# Mutational analysis of a minibinder against acyl-coenzyme A thioesterase 13

The target was acyl-coenzyme A thioesterase 13 from Panagrolaimomorpha.

Target sequence: MASKLGNLAKNIASAKKFIADIPKMKDFNRVAGECRILSVEEGRVRVELDVNEDQVNSEGTLHGGCTSTLADVFTTVALIATPRGARGATVDLHVSCTAAAKLGETIVIDSTVVKTGRSMAFTRAEFYRKSDNKPVALCLHTKAFAPEKLE

Starting binder sequence: PSIEEQLLVLEVFQEMRPMMLREILEAIRSGQETLAEVERQLRDRAREYPAARDFIEDFIAEVRRQAQ

Backbone model:
Amino acid sequence: MASKLGNLAKNIASAKKFIADIPKMKDFNRVAGECRILSVEEGRVRVELDVNEDQVNSEGTLHGGCTSTLADVFTTVALIATPRGARGATVDLHVSCTAAAKLGETIVIDSTVVKTGRSMAFTRAEFYRKSDNKPVALCLHTKAFAPEKLE
Amino acid sequence: PSIEEQLLVLEVFQEMRPMMLREILEAIRSGQETLAEVERQLRDRAREYPAARDFIEDFIAEVRRQAQ
Repeated sequence: MASKLGNLAKNIASAKKFIADIPKMKDFNRVAGECRILSVEEGRVRVELDVNEDQVNSEGTLHGGCTSTLADVFTTVALIATPRGARGATVDLHVSCTAAAKLGETIVIDSTVVKTGRSMAFTRAEFYRKSDNKPVALCLHTKAFAPEKLE
Repeated sequence: PSIEEQLLVLEVFQEMRPMMLREILEAIRSGQETLAEVERQLRDRAREYPAARDFIEDFIAEVRRQAQ
């Protein structure tokens, strides 16, 4: 029990550091930009961000591809914030965009690990406009874990 | 780990304290864990994160007091 709780604390700390480091990253995760942490708990990450110029389509609303990247990033962060702490590899990413979020609007991204097994993890992200709590997107992300060593 | 990483882990331990206390005491009272094993595991973390050592020793003292 104490070992599991110690691992969880370390992994929650790693998740918080990951989020804080996103703007400095040189990989595709940098698209998420500067995010403000609302909470990081076991298997659940809530962040908010202001939609910026690099995240919008030609009509000035959050690009569906950016929504997909945000979902990928934050459902993975939610999975890091578990005792196992493994990121996994994407099997399926499903994104339903249900309302627009305009340049400069604040959105909340609430990401949750729904279930983990030995080889698979099922996660979800819900996007809301902060101003009126209207849903912006609902996302499902299924990930696979590498086999553990048995030596 | 860097001092920054250790301080972040300490912050997380502080946030988790009520939950950790509840779950560890339940595990000891149910016979799933012994006090000695819990103390050993917690002290391993104190060696890994020296900045959290005082918090961990205070936490161990509280677990010991309540497990009596």

All structures and outcomes were computed, and none was measured experimentally.

## Helix 2 and the target's amino terminus

The first variant changed valine 38 to phenylalanine in the binder's helix 2, and predicted binding was reduced. Val38 had only grazed target Ala2, whereas the ring lay against both Met1 and Ala2. The added contact did not explain the loss, and the starting sequence remained the working design.

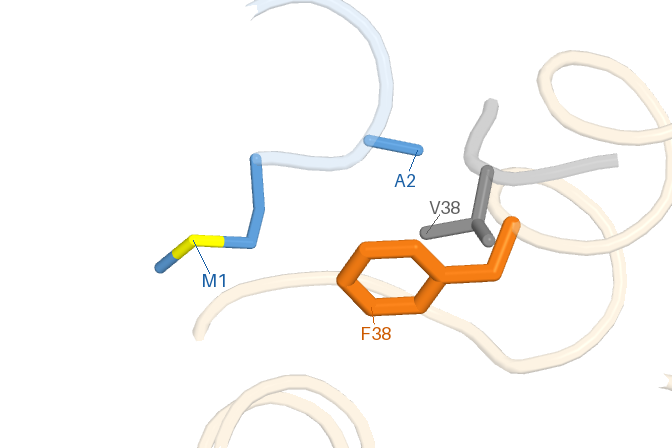
Valine 38 to phenylalanine beside target Met1 and Ala2, with the old side chain in gray, the new one in orange and target residues in blue. Each close-up shows one of several predicted models, with close polar atoms joined by dashes; the text goes by what most predictions agree on, which may be fewer bonds.

Mutating glutamate 33 to aspartate in a loop and arginine 45 to leucine in helix 2 greatly improved predicted binding. Asp33 kept the hydrogen bond to the backbone of target Met1 but no longer rested against that residue. Arg45 had hydrogen-bonded to target Ser3 and Asn7, but had also held a positive charge near target Lys10; Leu45 simply lay over target Gly6. Relief of that repulsion may have contributed. Both mutations entered the working design.

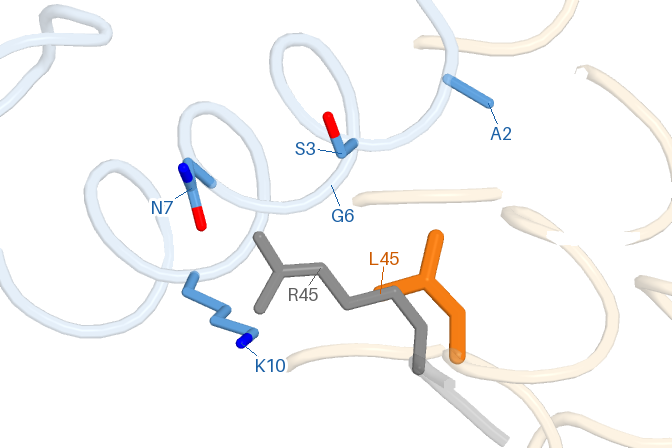
Arginine 45 to leucine, with target Ser3, Gly6, Asn7 and Lys10.

A variant combining aspartate 33 to valine with leucine 45 to tyrosine was far inferior by the score. Val33 lost the hydrogen bond to target Met1, while Tyr45 formed new ones to target Ser3 and Asn7 and reached Lys10. Either the lost bond or the ring's bulk could have been responsible, and neither mutation was kept.

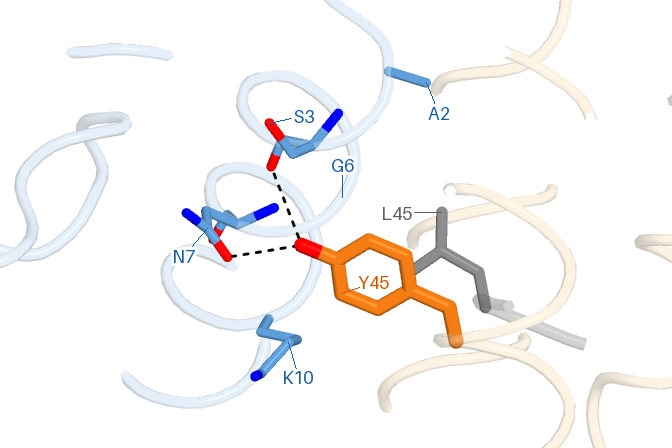
Leucine 45 to tyrosine, with target Ser3, Gly6, Asn7 and Lys10.

Changing methionine 16 to valine in helix 1 and tyrosine 49 to glutamine in the loop after helix 2 was computed to be unfavorable. Met16 had reached target Leu8 and Ala9, but the shorter valine only brushed Ile12. Gln49 likewise gave up most of the ring's contact with target Lys10. New contacts from binder Val9 and Glu48 to that lysine apparently did not compensate, and the pair was dropped.

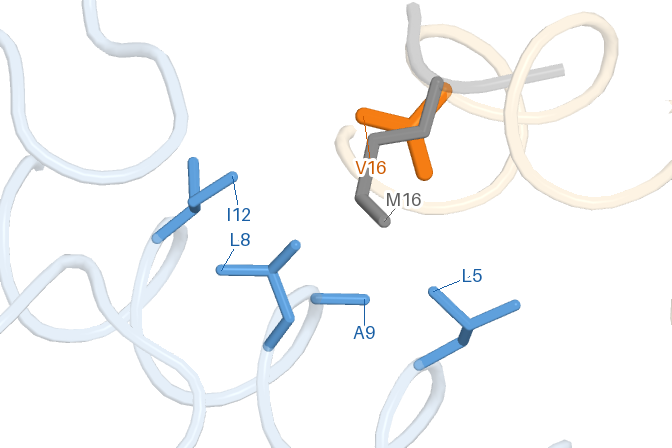
Methionine 16 to valine among target Leu5, Leu8, Ala9 and Ile12.

In helix 2, glutamine 41 to leucine was predicted to weaken binding and was not retained. The glutamine had hydrogen-bonded to the backbone of target Ala2 and Ser3. Leucine touched both residues but had no polar group, which suggested that the backbone at this end of the target helix needed a hydrogen-bonding partner.

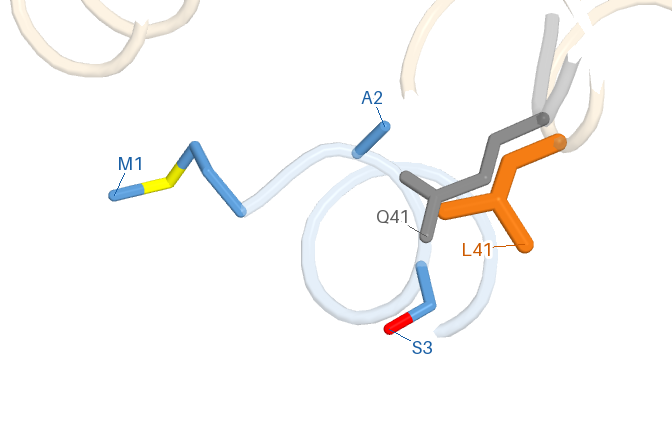
Glutamine 41 to leucine beside target Met1, Ala2 and Ser3.

## Helix 1 and the surrounding positions

With valine 12 to aspartate and methionine 19 to phenylalanine, both in helix 1, the design was far less likely to bind, by the model. Val12 had nestled among target Ala9, Ile12, Ala13 and Lys16, and Met19 had met target Leu5. The variant could not be placed reliably on the target and was discarded. Burying a carboxylate in a largely nonpolar patch was a plausible cause, although Phe19 could not be excluded.

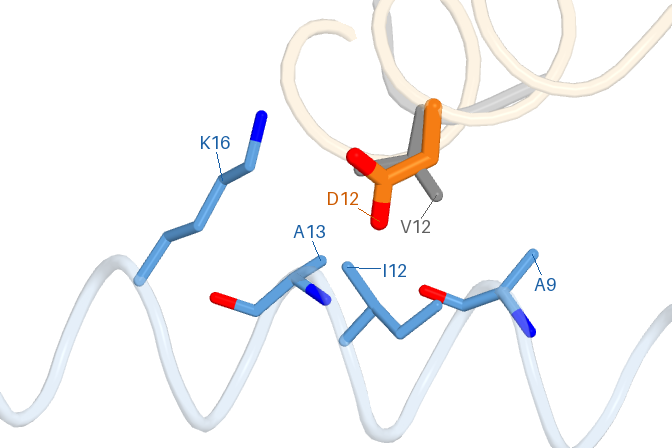
Valine 12 to aspartate, overlaid on the earlier design's pose, with target Ala9, Ile12, Ala13 and Lys16.

Alanine 51 to valine, in helix 3, left predicted binding essentially unchanged. Neither side chain made a lasting contact with the target, and alanine was kept.

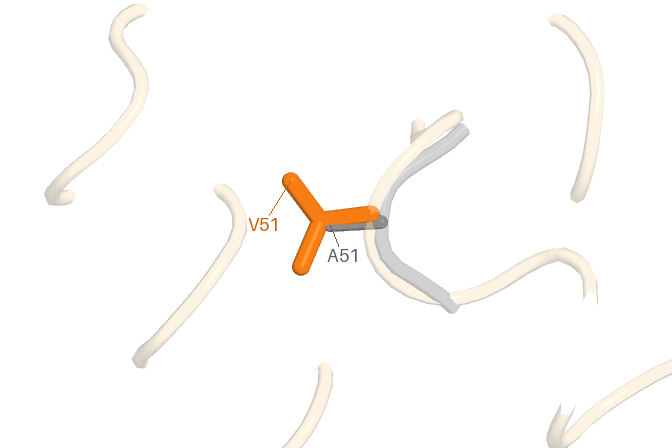
Alanine 51 to valine, with no target residue near enough to draw.

Mutating glutamate 15 to lysine in helix 1 sharply reduced predicted binding. A salt bridge to target Lys16 gave way to two neighboring positive charges, and binder Val12 also lost contact with Lys16. Repulsion in place of attraction was the likely explanation, and Glu15 stayed.

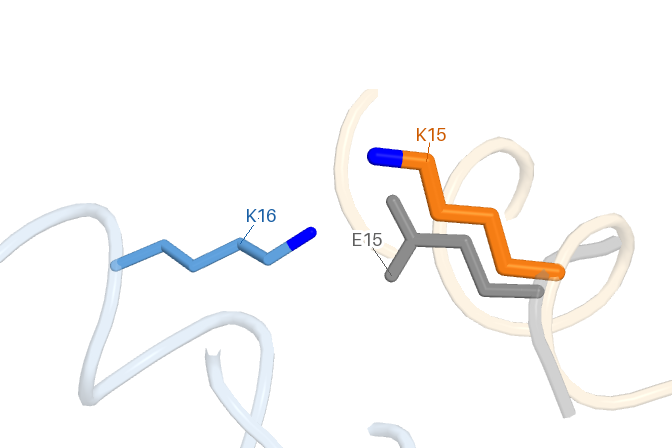
Glutamate 15 to lysine opposite target Lys16.

Reverting aspartate 33 to glutamate in the loop was computed to be unfavorable. Glu33 kept the backbone hydrogen bond to target Met1 and leaned on that residue again, but binder Ala27 lost contact with Met1 and binder Gln41 lost its bond to target Ser3. The shorter aspartate, which was retained, thus had value of its own, perhaps by seating the target's terminus better.

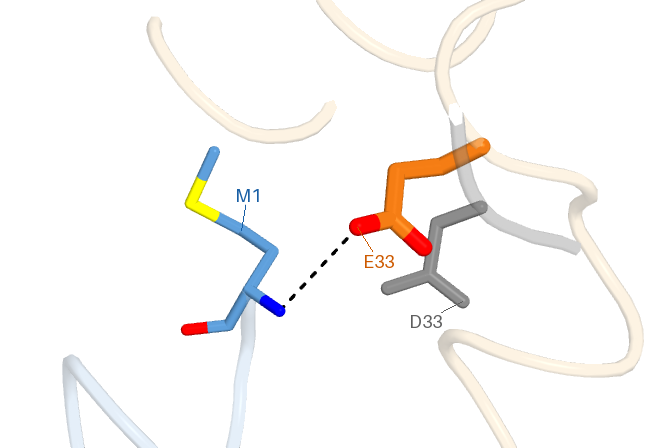
Aspartate 33 to glutamate beside target Met1.

Methionine 19 to arginine, in helix 1, was predicted to strengthen binding. The side chain exchanged nonpolar contact with target Leu5 for a salt bridge to Glu42 in a target loop. Binder Glu11 also gained a salt bridge to target Lys16, while binder Leu8 and Glu23 met target Lys17 and Leu5, respectively. Arginine's reach and charge probably suited this edge of the site, and it joined the working design.

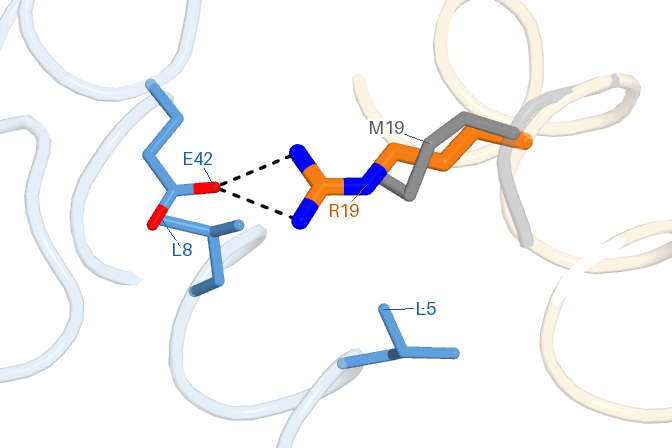
Methionine 19 to arginine, with target Leu5, Leu8 and Glu42.

## The outer surface and the face along the target helix

Changing glutamate 26 to glutamine in helix 1 and glutamate 37 to glutamine in helix 2 was about neutral by the score. Neither position engaged the target steadily, with or without its charge, and the pair was not adopted.

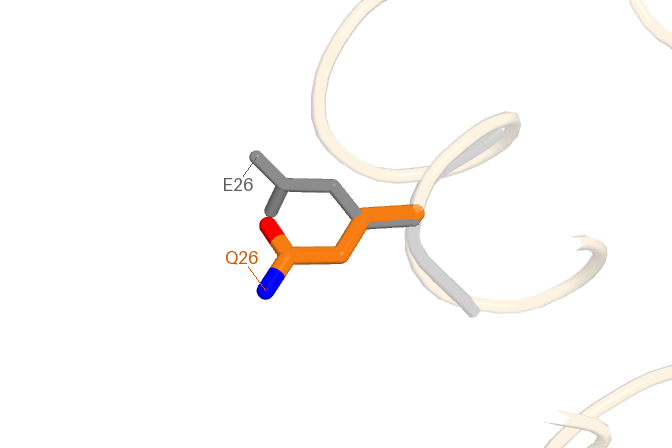
Glutamate 26 to glutamine, with no target residue within drawing distance.

Isoleucine 24 to leucine in helix 1, together with glutamine 41 to arginine, reduced predicted binding. Leu24 still touched target Ala2 and Leu5 and added Met1. Arg41, however, lost the glutamine's hydrogen bonds to the backbone of target Met1, Ala2 and Ser3, and binder Asp33 lost its bond to Met1. This echoed the result with Leu41, although Leu24 may have shared the blame. Both mutations were set aside.

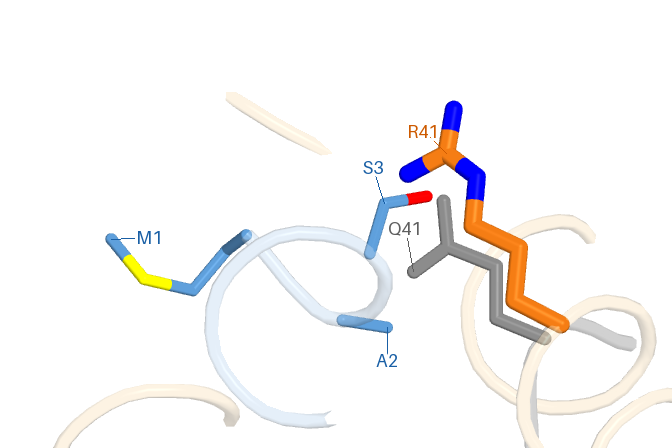
Glutamine 41 to arginine beside target Met1, Ala2 and Ser3.

After mutation of serine 2 to threonine, at the binder's amino terminus, predicted binding was much the same. Neither residue held a stable contact with the target, although binder Glu5 now touched target Lys17. The working design kept serine.

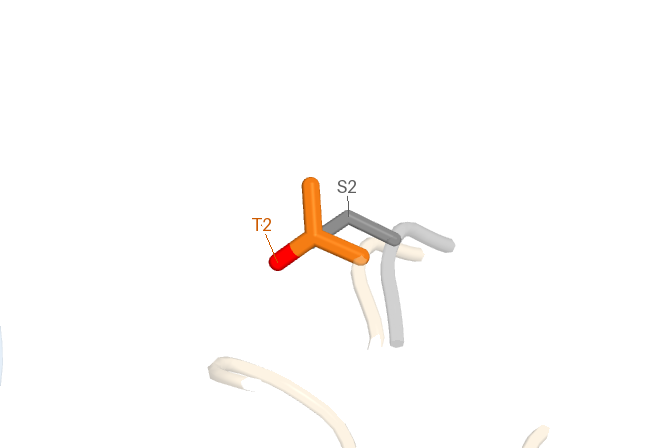
Serine 2 to threonine, with no target residue close enough to show.

A helix 1 variant carrying valine 12 to glutamate and glutamate 15 to asparagine was inferior by the score and was rejected. Glu12 preserved the valine's contacts and formed a salt bridge to target Lys16, but the bridges from binder positions 11 and 15 disappeared, and binder Leu8 lost contact with target Ala13 and Lys16. Relocating the negative charge seemed a poor substitute for the earlier arrangement.

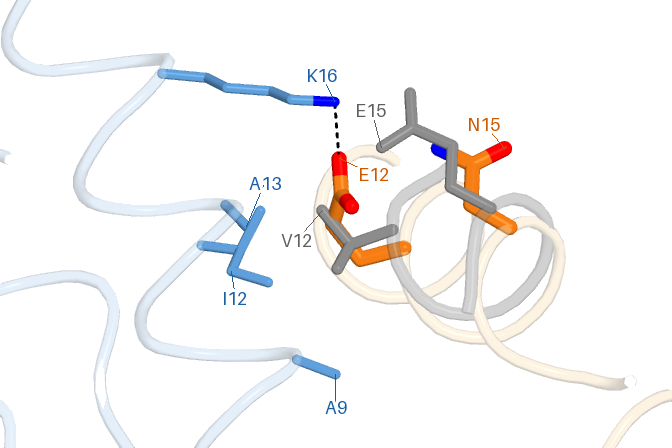
Valine 12 to glutamate and glutamate 15 to asparagine, with target Ala9, Ile12, Ala13 and Lys16.

Tested alone, glutamate 26 to glutamine made no appreciable difference to predicted binding. The position again had no consistent partner on the target, and the mutation was not carried forward.

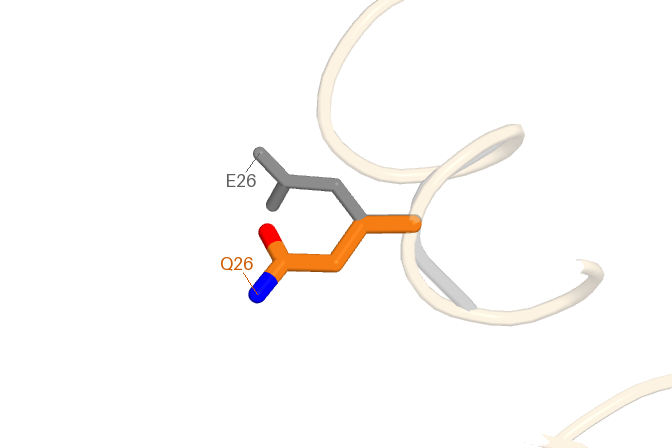
Glutamate 26 to glutamine, with no target residue near enough to appear.

Leucine 8 to glutamate with valine 12 to alanine, both in helix 1, was computed to be highly unfavorable. Leu8 had covered target Ala13, Lys16 and Lys17, whereas Glu8 only skimmed Ala13 and Lys17. The small Ala12 reached only target Ala9, and binder Glu11 lost its salt bridge. Despite its lysines, this stretch of the target appeared to need nonpolar bulk, and the variant was discarded.

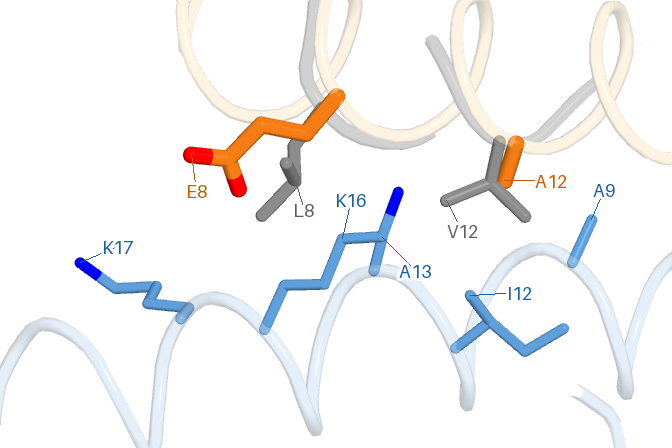
Leucine 8 to glutamate and valine 12 to alanine, with target Ala9, Ile12, Ala13, Lys16 and Lys17.

Mutating isoleucine 24 to threonine was predicted to weaken binding greatly. Ile24 had fitted against target Ala2 and Leu5, but the smaller, polar threonine made only glancing contact with Met1 and Leu5. The salt bridge from binder Glu11 was also lost. The position probably required a large hydrophobic side chain, and isoleucine was retained.

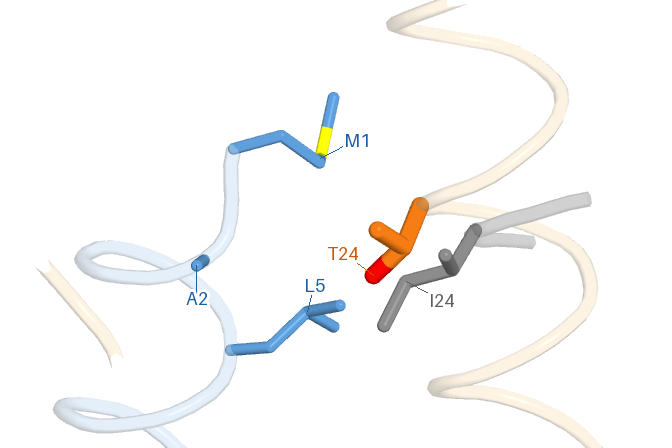
Isoleucine 24 to threonine beside target Met1, Ala2 and Leu5.

## The interface as a whole

The best design carried glutamate 33 to aspartate, arginine 45 to leucine and methionine 19 to arginine. It was far superior to the start by the score, and its interface was predicted with confidence.

Final binder sequence: PSIEEQLLVLEVFQEMRPRMLREILEAIRSGQDTLAEVERQLRDLAREYPAARDFIEDFIAEVRRQAQ

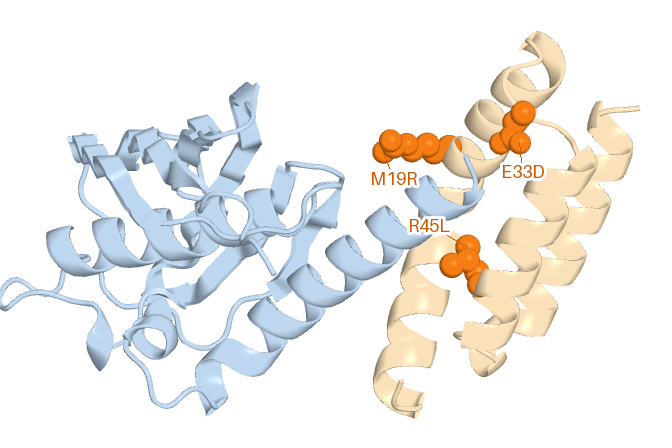
The final complex, with the target in pale blue, the binder in pale orange and side chains that differ from the start as orange spheres.

The predictions favored a hydrophobic strip along the target helix, formed by binder Leu8, Val12, Met16 and Ile24, although only Ile24 was tested alone. They also favored complementary charges beside that strip, with binder Glu15 facing target Lys16 and binder Arg19 facing target Glu42. At the target's amino terminus, the preferred partners were binder Asp33 and Gln41, which hydrogen-bonded to the backbone. Leucine appeared to suit binder position 45, over target Gly6, but that position was only ever changed alongside another.

The changes to avoid, by the model, were smaller or polar residues in the hydrophobic strip, positive charge near target Lys16 and possibly Lys10, loss of the terminal hydrogen bonds, and a bulky ring at binder position 38.